# Shaping a nanobody against a gammaproteobacterial conserved domain protein

The target is a conserved domain protein from Gammaproteobacteria, possibly a single domain of it. The site is largely helical, mixing charged, polar and greasy side chains. Every structure and change in binding here is a model's prediction, not an observation.

Target sequence: MIQLYQPGSATNRPRVDMPTEKLKSLLQELKSELRDAKNADEETRDLMLSLDTQLQAVLNTSSPIDPTIEDTLTELESRFAVDHPIAERCVREILDALNKMGI

Starting nanobody: EVQLVESGGGVVQPGGSLRLSCAASGSISNIDGMAWYRQAPGKQRELVALISSSGFIYSADSVKGRFTISRVNAKDTVYLQMNSLRPEDTALYYCYMLTLARRGFVRYWGQGTLVTVSS

Computed backbone of the complex, before any changes:
Amino acid sequence: MIQLYQPGSATNRPRVDMPTEKLKSLLQELKSELRDAKNADEETRDLMLSLDTQLQAVLNTSSPIDPTIEDTLTELESRFAVDHPIAERCVREILDALNKMGI
Amino acid sequence: EVQLVESGGGVVQPGGSLRLSCAASGSISNIDGMAWYRQAPGKQRELVALISSSGFIYSADSVKGRFTISRVNAKDTVYLQMNSLRPEDTALYYCYMLTLARRGFVRYWGQGTLVTVSS
Repeated sequence: MIQLYQPGSATNRPRVDMPTEKLKSLLQELKSELRDAKNADEETRDLMLSLDTQLQAVLNTSSPIDPTIEDTLTELESRFAVDHPIAERCVREILDALNKMGI
Repeated sequence: EVQLVESGGGVVQPGGSLRLSCAASGSISNIDGMAWYRQAPGKQRELVALISSSGFIYSADSVKGRFTISRVNAKDTVYLQMNSLRPEDTALYYCYMLTLARRGFVRYWGQGTLVTVSS
């Protein structure tokens, strides 16, 4: 006789905390890149500043999020992704987080 | 069109202090970062200090411990407190603000405010 556990209580689902911790770790890595930016060109610093802002917005779930942000980030990535691996990771993780939020 | 307006430049003796201020003439949505740059005669423009939207601060090694960048959280205003000024700090100081718009970066520059350190 096979015993079946009844699904449907919902409160026992694993929490989705791992994306938040990944985003926090990525933010710390980005801040480290900004600290080392004294030899980086102005464009690289601007890219890192903007990604810092977007990571913070995603981590702060009470912040308004611009509904056009996906298109903006995609265009930004296409300009810089080859030369900036941290930027590619930041854009990918931000877009993934926005998708999970239904934006 | 939004413009950045610097103030607080002037002539000061070595060891003195100045506080630069910069404000936007209109509203700038979602400022990603603010900075001060400077350009001395015959030199390239260099980053002096920046502050991110999350409060991360960078200062150039040449000014570390002497200059402090800050912002007012509710306003599009950035400050540079300059202490222990030296003749080599003489330069035109530019305010800078960065935002990300739909089609990419939008960069705002002030016209500059002159700082002269001389006895």

Numbering runs sequentially along each chain, not by an antibody scheme. Mutations are always in the binder, and each design is built on and compared with the incumbent, the best so far.

## CDR1 and CDR3 at the helical face

Q: What does D32Q+R107F do?

A: Predicted binding is greatly reduced, and no reliable pose emerges. In the incumbent, CDR1's D32 hydrogen-bonds to target S50 and T53, while CDR3's R107 forms salt bridges with target E43 and D46. Phenylalanine cannot pair with those acids, a plausible cause, though both mutations arrive together.

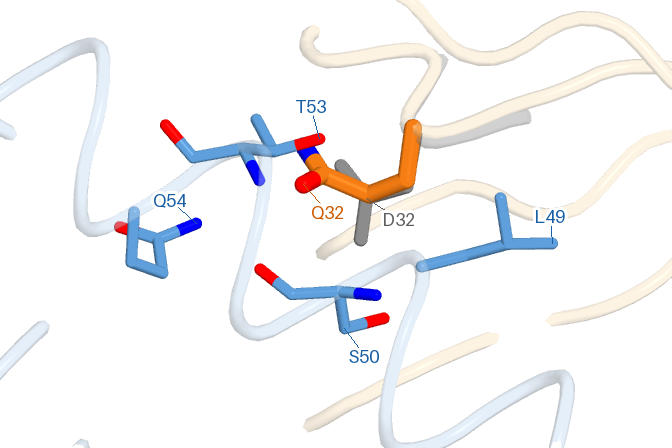
D32Q overlaid on the incumbent's pose, with the old side chain gray, the new one orange, and target L49, S50, T53 and Q54 blue. The close-ups each come from a single predicted structure, whose polar contacts are dashed; some don't hold up in repeat predictions, and the text doesn't count them.

Q: How does L98Y+R102E fare?

A: The modelled interaction gets much weaker, with no dependable pose. In CDR3, L98 lies against target D46 and L49, and R102 against target T68. Tyrosine may be too bulky, or glutamate unwelcome near an acidic surface.

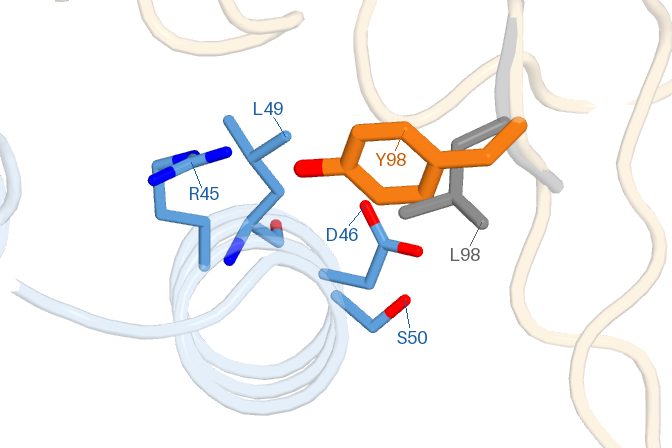
L98Y overlaid on the incumbent's pose, near target R45, D46, L49 and S50.

Q: And L98D+L100R?

A: This pair is predicted to impair binding severely, and the placement is uncertain. Both CDR3 leucines provide packing, L100 against target T72 and L76. Aspartate at 98 would put a negative charge beside target D46, which may explain the loss.

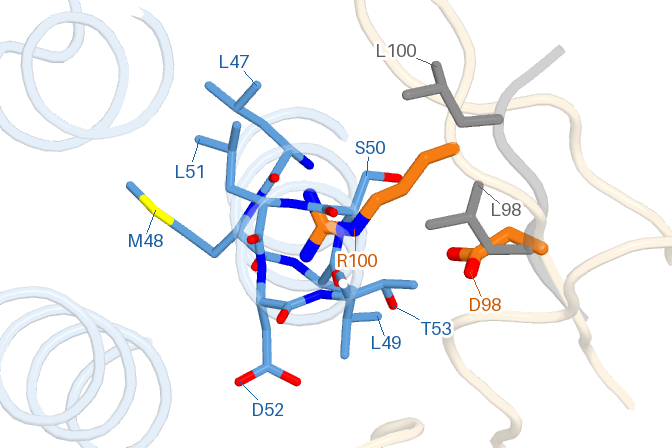
L98D+L100R overlaid on the incumbent's pose, with target L47 through T53.

Q: What about S53N+L98H?

A: Predicted binding is essentially unchanged. In CDR2, N53 trades serine's hydrogen bond to target T53 for packing. H98 keeps leucine's contacts and adds hydrogen bonds to target S50 and the D46 backbone. Position 98 can evidently hold a modest polar ring. The starting design remains the incumbent.

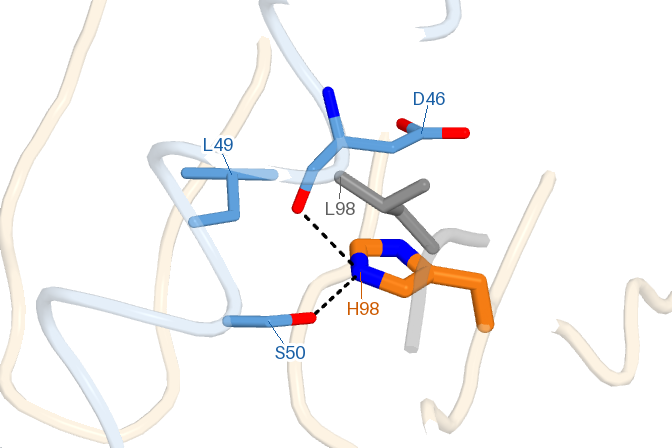
L98H beside target D46, L49 and S50.

## The loops around target S50 and T53

Q: What follows from D32Q+S53L?

A: The modelled interaction gets stronger, and this design becomes the incumbent. Q32 retains the hydrogen bond and packing with target S50 and bonds to target T53 through backbone. L53 rests on that threonine in place of serine's hydrogen bond, and binder S52 gains packing against target D52. Neither mutation can be credited alone, but glutamine's success here points to R107F as the earlier problem.

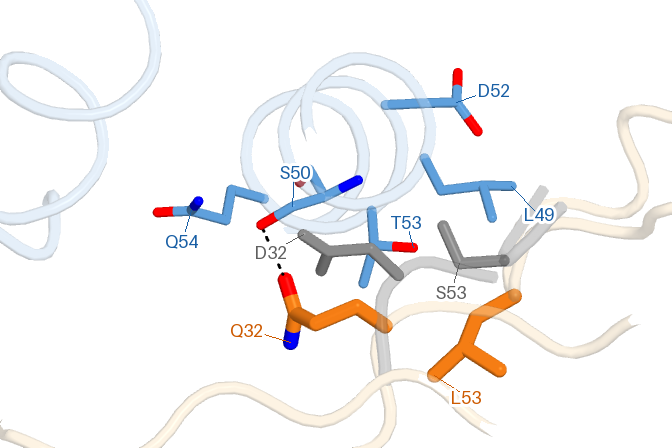
D32Q+S53L with target L49, S50, D52, T53 and Q54.

Q: Where does I31N+F56L lead?

A: Predicted binding is sharply reduced. CDR1 position 31 only grazes target T53, before and after. In CDR2, F56 packs against target K31 and R35, whereas L56 meets target K31 and D52. These small shifts do not explain so large a loss.

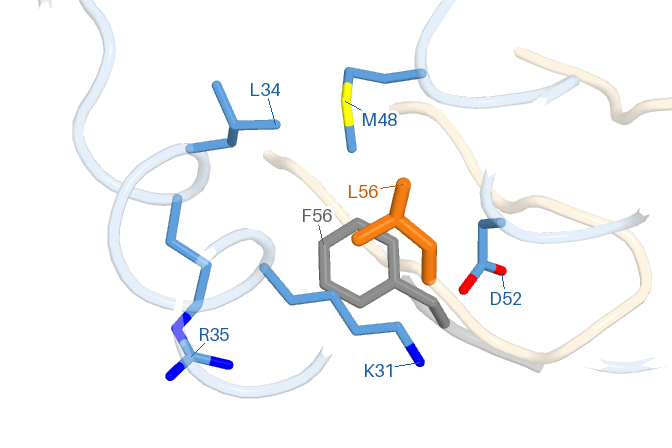
F56L among target K31, L34, R35, M48 and D52.

Q: What is the effect of G33I+Y96N?

A: The modelled interaction gets far weaker, leaving no trustworthy pose. CDR1's G33 just brushes target L49, and may have no room for a branched side chain. CDR3's Y96 touches and hydrogen-bonds to target D46, which the shorter asparagine probably cannot reach.

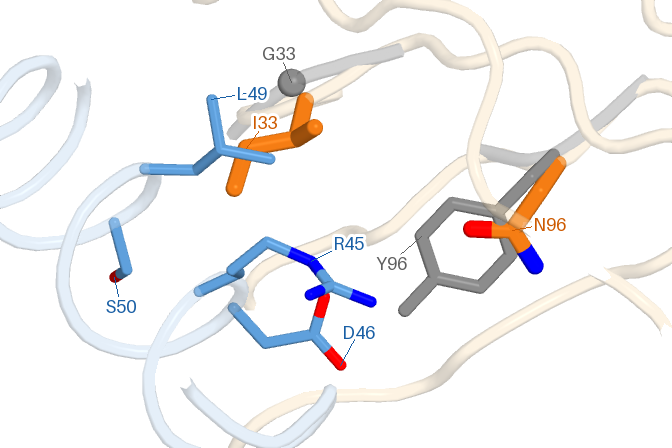
G33I+Y96N overlaid on the incumbent's pose, near target R45, D46, L49 and S50.

Q: How does L53S+F105E compare?

A: It is predicted to impair binding. S53 still contacts target T53. CDR3's F105 covers target D46, L47 and S50; E105 hydrogen-bonds to S50 but gives up L47 and brings like charge close to D46. Binder Q32 also loses its bond to target S50, and binder R107 its bridge to target E43. Repulsion is a likely contributor.

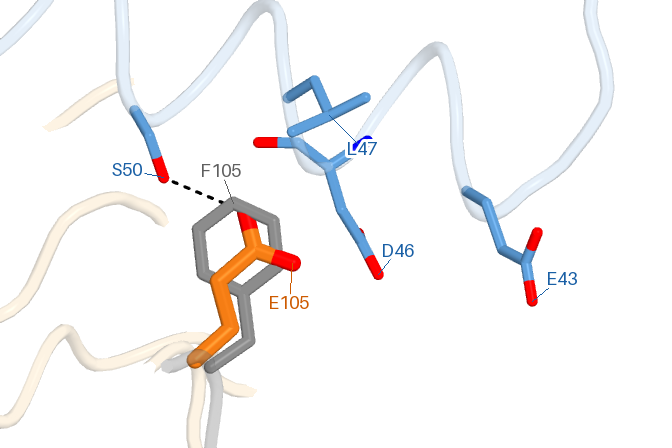
F105E facing target E43, D46, L47 and S50.

Q: Does F56Y alone matter?

A: Predicted binding stays about the same. Tyrosine keeps the packing on target K31 and exchanges target R35 for D52. Its hydroxyl gains no hydrogen bond to the target, so the swap appears to be an even trade.

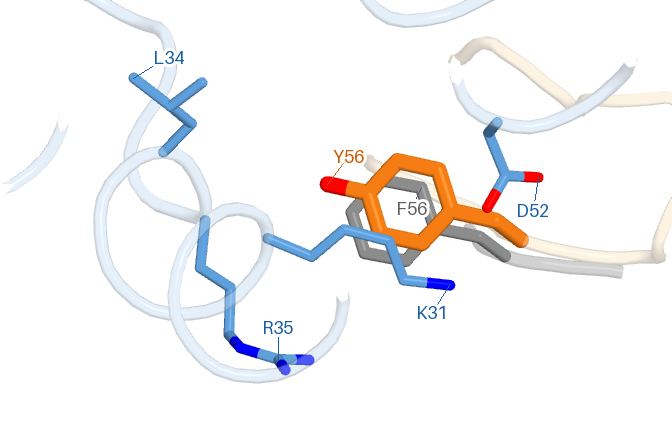
F56Y near target K31, L34, R35 and D52.

Q: What happens with Q32N?

A: Predicted binding is heavily reduced. One methylene shorter, asparagine loses glutamine's hold on target S50 and only skims target T53. Binder Y96 stops packing on target D46, and new hydrogen bonds from binder S54 to target K31 and D52 do not compensate. Length is unlikely to be the whole story, since the equally short aspartate bonded to S50 in the starting design.

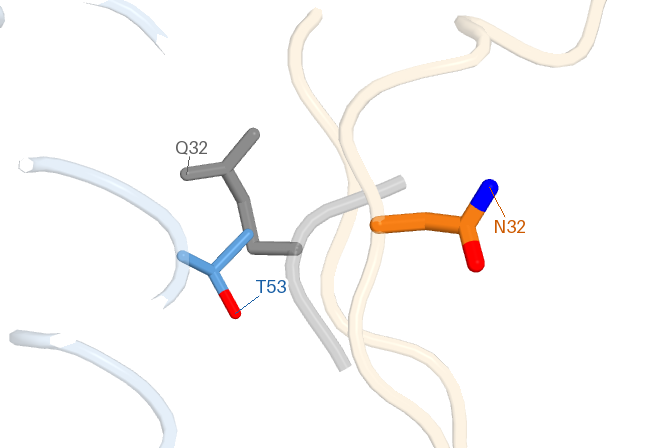
Q32N near target T53, with the incumbent overlaid on the new pose.

## CDR2 and its neighbours

Q: What comes of Y58F+L98A?

A: The modelled interaction gets weaker. CDR2's Y58 leans on target R35, while F58 makes only glancing contacts there. A98 gives up leucine's packing on target L49 and scarcely reaches target D46. Both positions loosen, so either could be responsible.

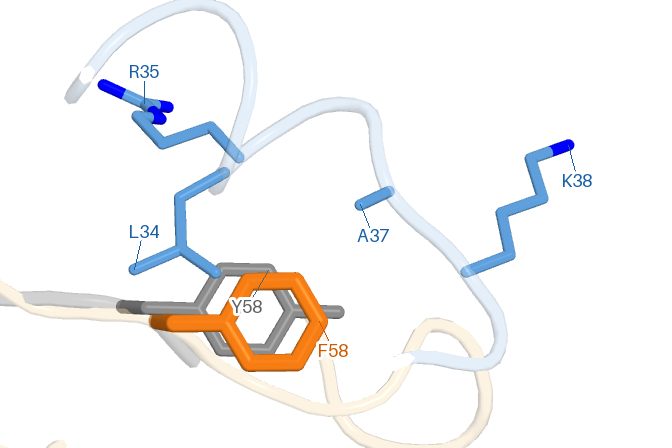
Y58F beside target L34, R35, A37 and K38.

Q: And L53A+F56Y?

A: Predicted binding is effectively unchanged. A53 still packs on target T53 and makes a backbone hydrogen bond with it, while Y56 keeps target K31 but not R35. As F56Y alone was neutral, leucine's bulk at 53 seems dispensable.

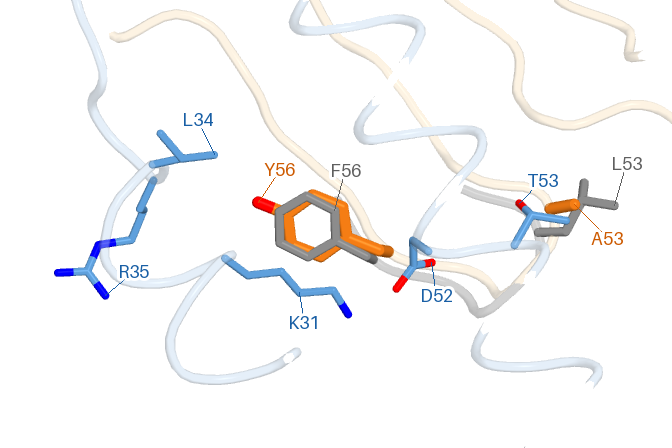
L53A+F56Y with target K31, L34, R35, D52 and T53.

Q: What does F56L+L100R bring?

A: The modelled interaction holds about level. L56 again meets target K31 and D52, and binder Y58 loses target R35. L100 makes only light contact in this incumbent, whereas R100 hydrogen-bonds to target T68 and T72. Unless the two mutations offset each other, this suggests that I31N and L98D drove the earlier losses.

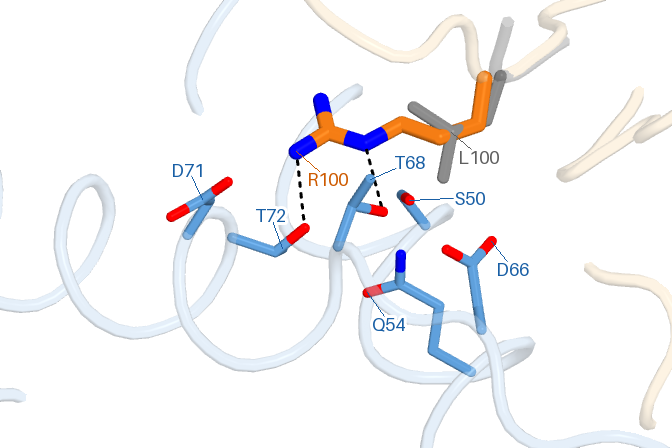
L100R near target S50, Q54, D66, T68, D71 and T72.

Q: How does S54D turn out?

A: This mutation is predicted to impair binding. CDR2's S54 hydrogen-bonds to target D52 and touches target Q56. Aspartate gains a hydrogen bond to Q56 but sets its carboxylate beside that of D52. Replacing a hydrogen-bond donor with a repelling charge probably accounts for the cost.

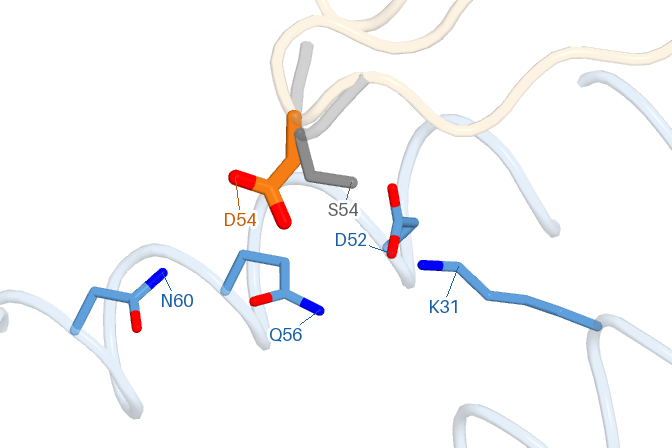
S54D among target K31, D52, Q56 and N60.

Q: What about S52K+Y96E?

A: Predicted binding is drastically reduced, and the pose is unreliable. CDR2's S52 fits against target D52 and hydrogen-bonds to it; lysine has a complementary charge but may be too long. E96 would replace tyrosine's hydrogen bond to target D46 with acid facing acid.

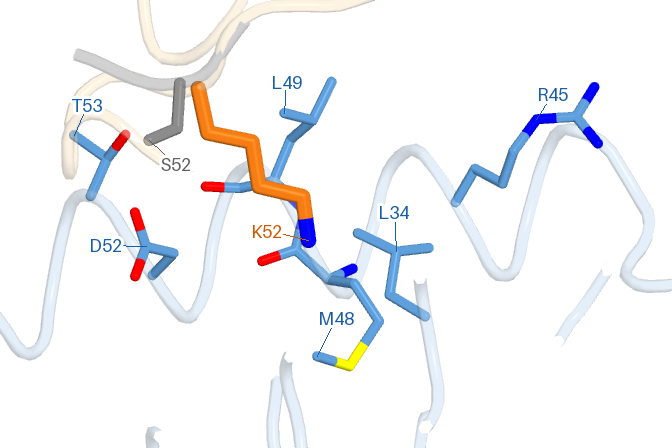
S52K overlaid on the incumbent's pose, near target L34, R45, M48, L49, D52 and T53.

Q: What does F56W do?

A: Predicted binding is improved, making this the incumbent. Where phenylalanine touches target K31 and R35, tryptophan spreads across target K31, L34, M48, L49 and D52. Binder framework residue Y37 also gains a hydrogen bond to target R45. The larger ring seems to cover a hydrophobic patch that phenylalanine, tyrosine and leucine leave poorly filled.

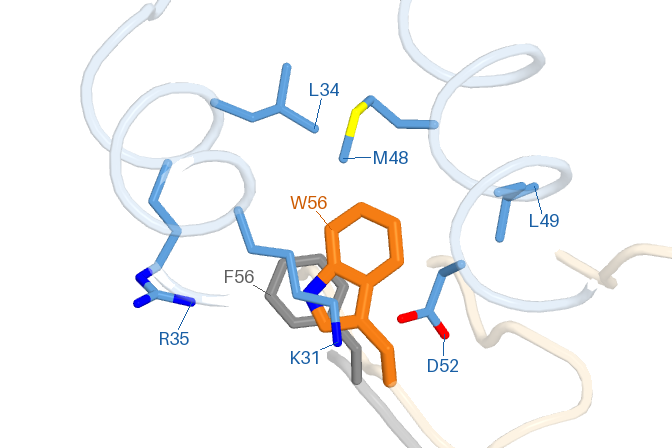
F56W against target K31, L34, R35, M48, L49 and D52.

## The CDR3 loop and the central contacts

Q: How does A101P+R102A fare?

A: The modelled interaction gets stronger, and both mutations join the incumbent. Neither CDR3 position has a steady target contact beforehand, and afterwards A102 merely brushes target T68. Neighbouring binder R103, however, gains a salt bridge with target D71, while binder Y37 loses its hydrogen bond. Proline restricts the backbone, so the pair may act indirectly by shaping the loop.

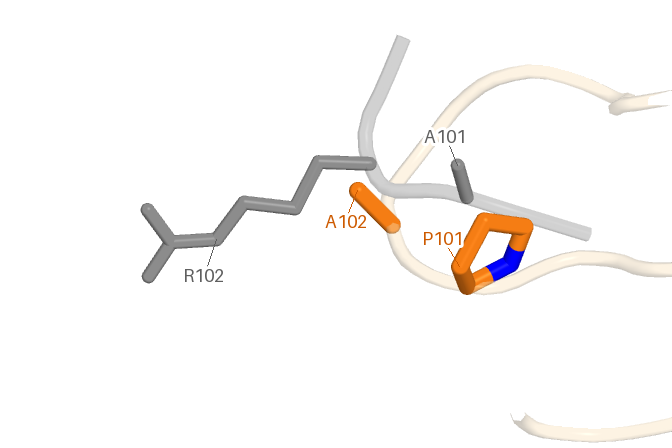
A101P+R102A, with no target residue close enough to be drawn.

Q: What results from Q32T+S52A?

A: Predicted binding is reduced. T32 hydrogen-bonds to target T53 and the L49 backbone, but gives up target S50. A52 lacks the hydroxyl that bonded to target D52. Binder L53 loses target T53 and binder W56 loses target D52, which apparently outweighs gains at binder Y37, L50 and L100.

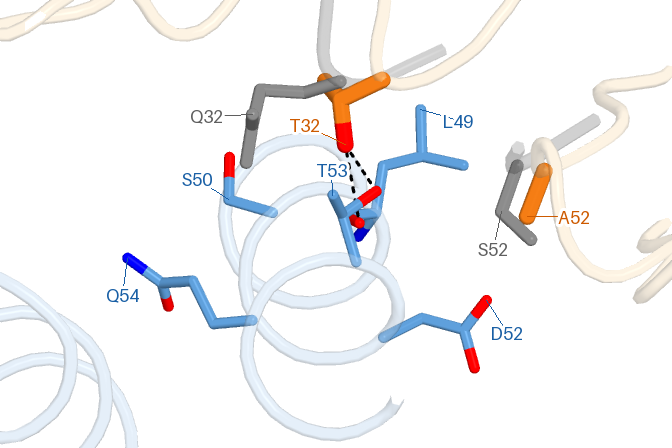
Q32T+S52A with target L49, S50, D52, T53 and Q54.

Q: And Y96V+R107E?

A: The pair is predicted to impair binding badly, with no credible pose. Valine cannot supply tyrosine's hydrogen bond to target D46, and glutamate would repel target E43 and D46 where arginine attracts them. Both changes plausibly undermine the same acidic patch.

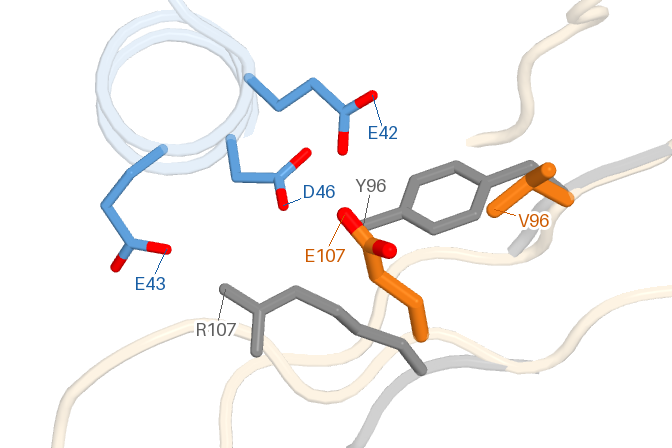
Y96V+R107E overlaid on the incumbent's pose, near target E42, E43 and D46.

## The whole interface

The best design carries D32Q+S53L+F56W+A101P+R102A. Its predicted binding is greatly improved over the start, and its interface is modelled with confidence.

Best sequence: EVQLVESGGGVVQPGGSLRLSCAASGSISNIQGMAWYRQAPGKQRELVALISLSGWIYSADSVKGRFTISRVNAKDTVYLQMNSLRPEDTALYYCYMLTLPARGFVRYWGQGTLVTVSS

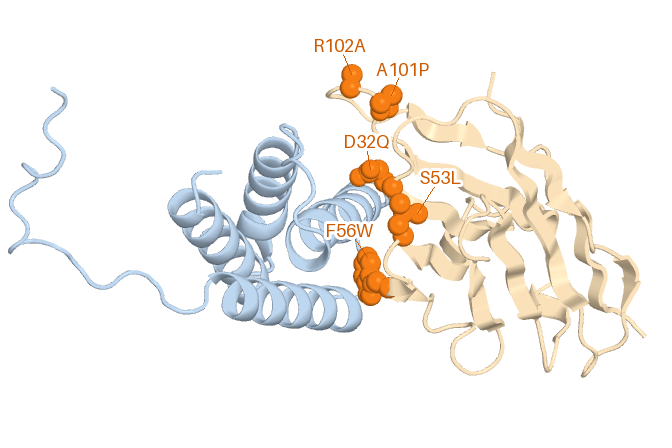
The whole complex, with the target pale blue, the binder pale orange, and side chains that differ from the start as orange spheres.

The predictions favor meeting this target's acids with positive charges and hydrogen-bond donors. Binder R107 and Y96 serve the target's E43 and D46 patch, with L98 and F105 packing alongside, although these were only changed in pairs. Binder R45 pairs with target E42, binder R103 with target D71, and the small hydroxyls of binder S52 and S54 with target D52.

They also favor tryptophan at binder 56 over target L34, M48 and L49, glutamine at 32 against target S50, and proline and alanine at 101 and 102. Binder positions 53 and 100 appear more forgiving.

What the predictions suggest avoiding is asparagine at binder 32, acidic side chains facing target D46 or D52, and removal of Y96 or R107. More tentatively, they favor keeping I31 and leaving binder positions 33 and 52 small.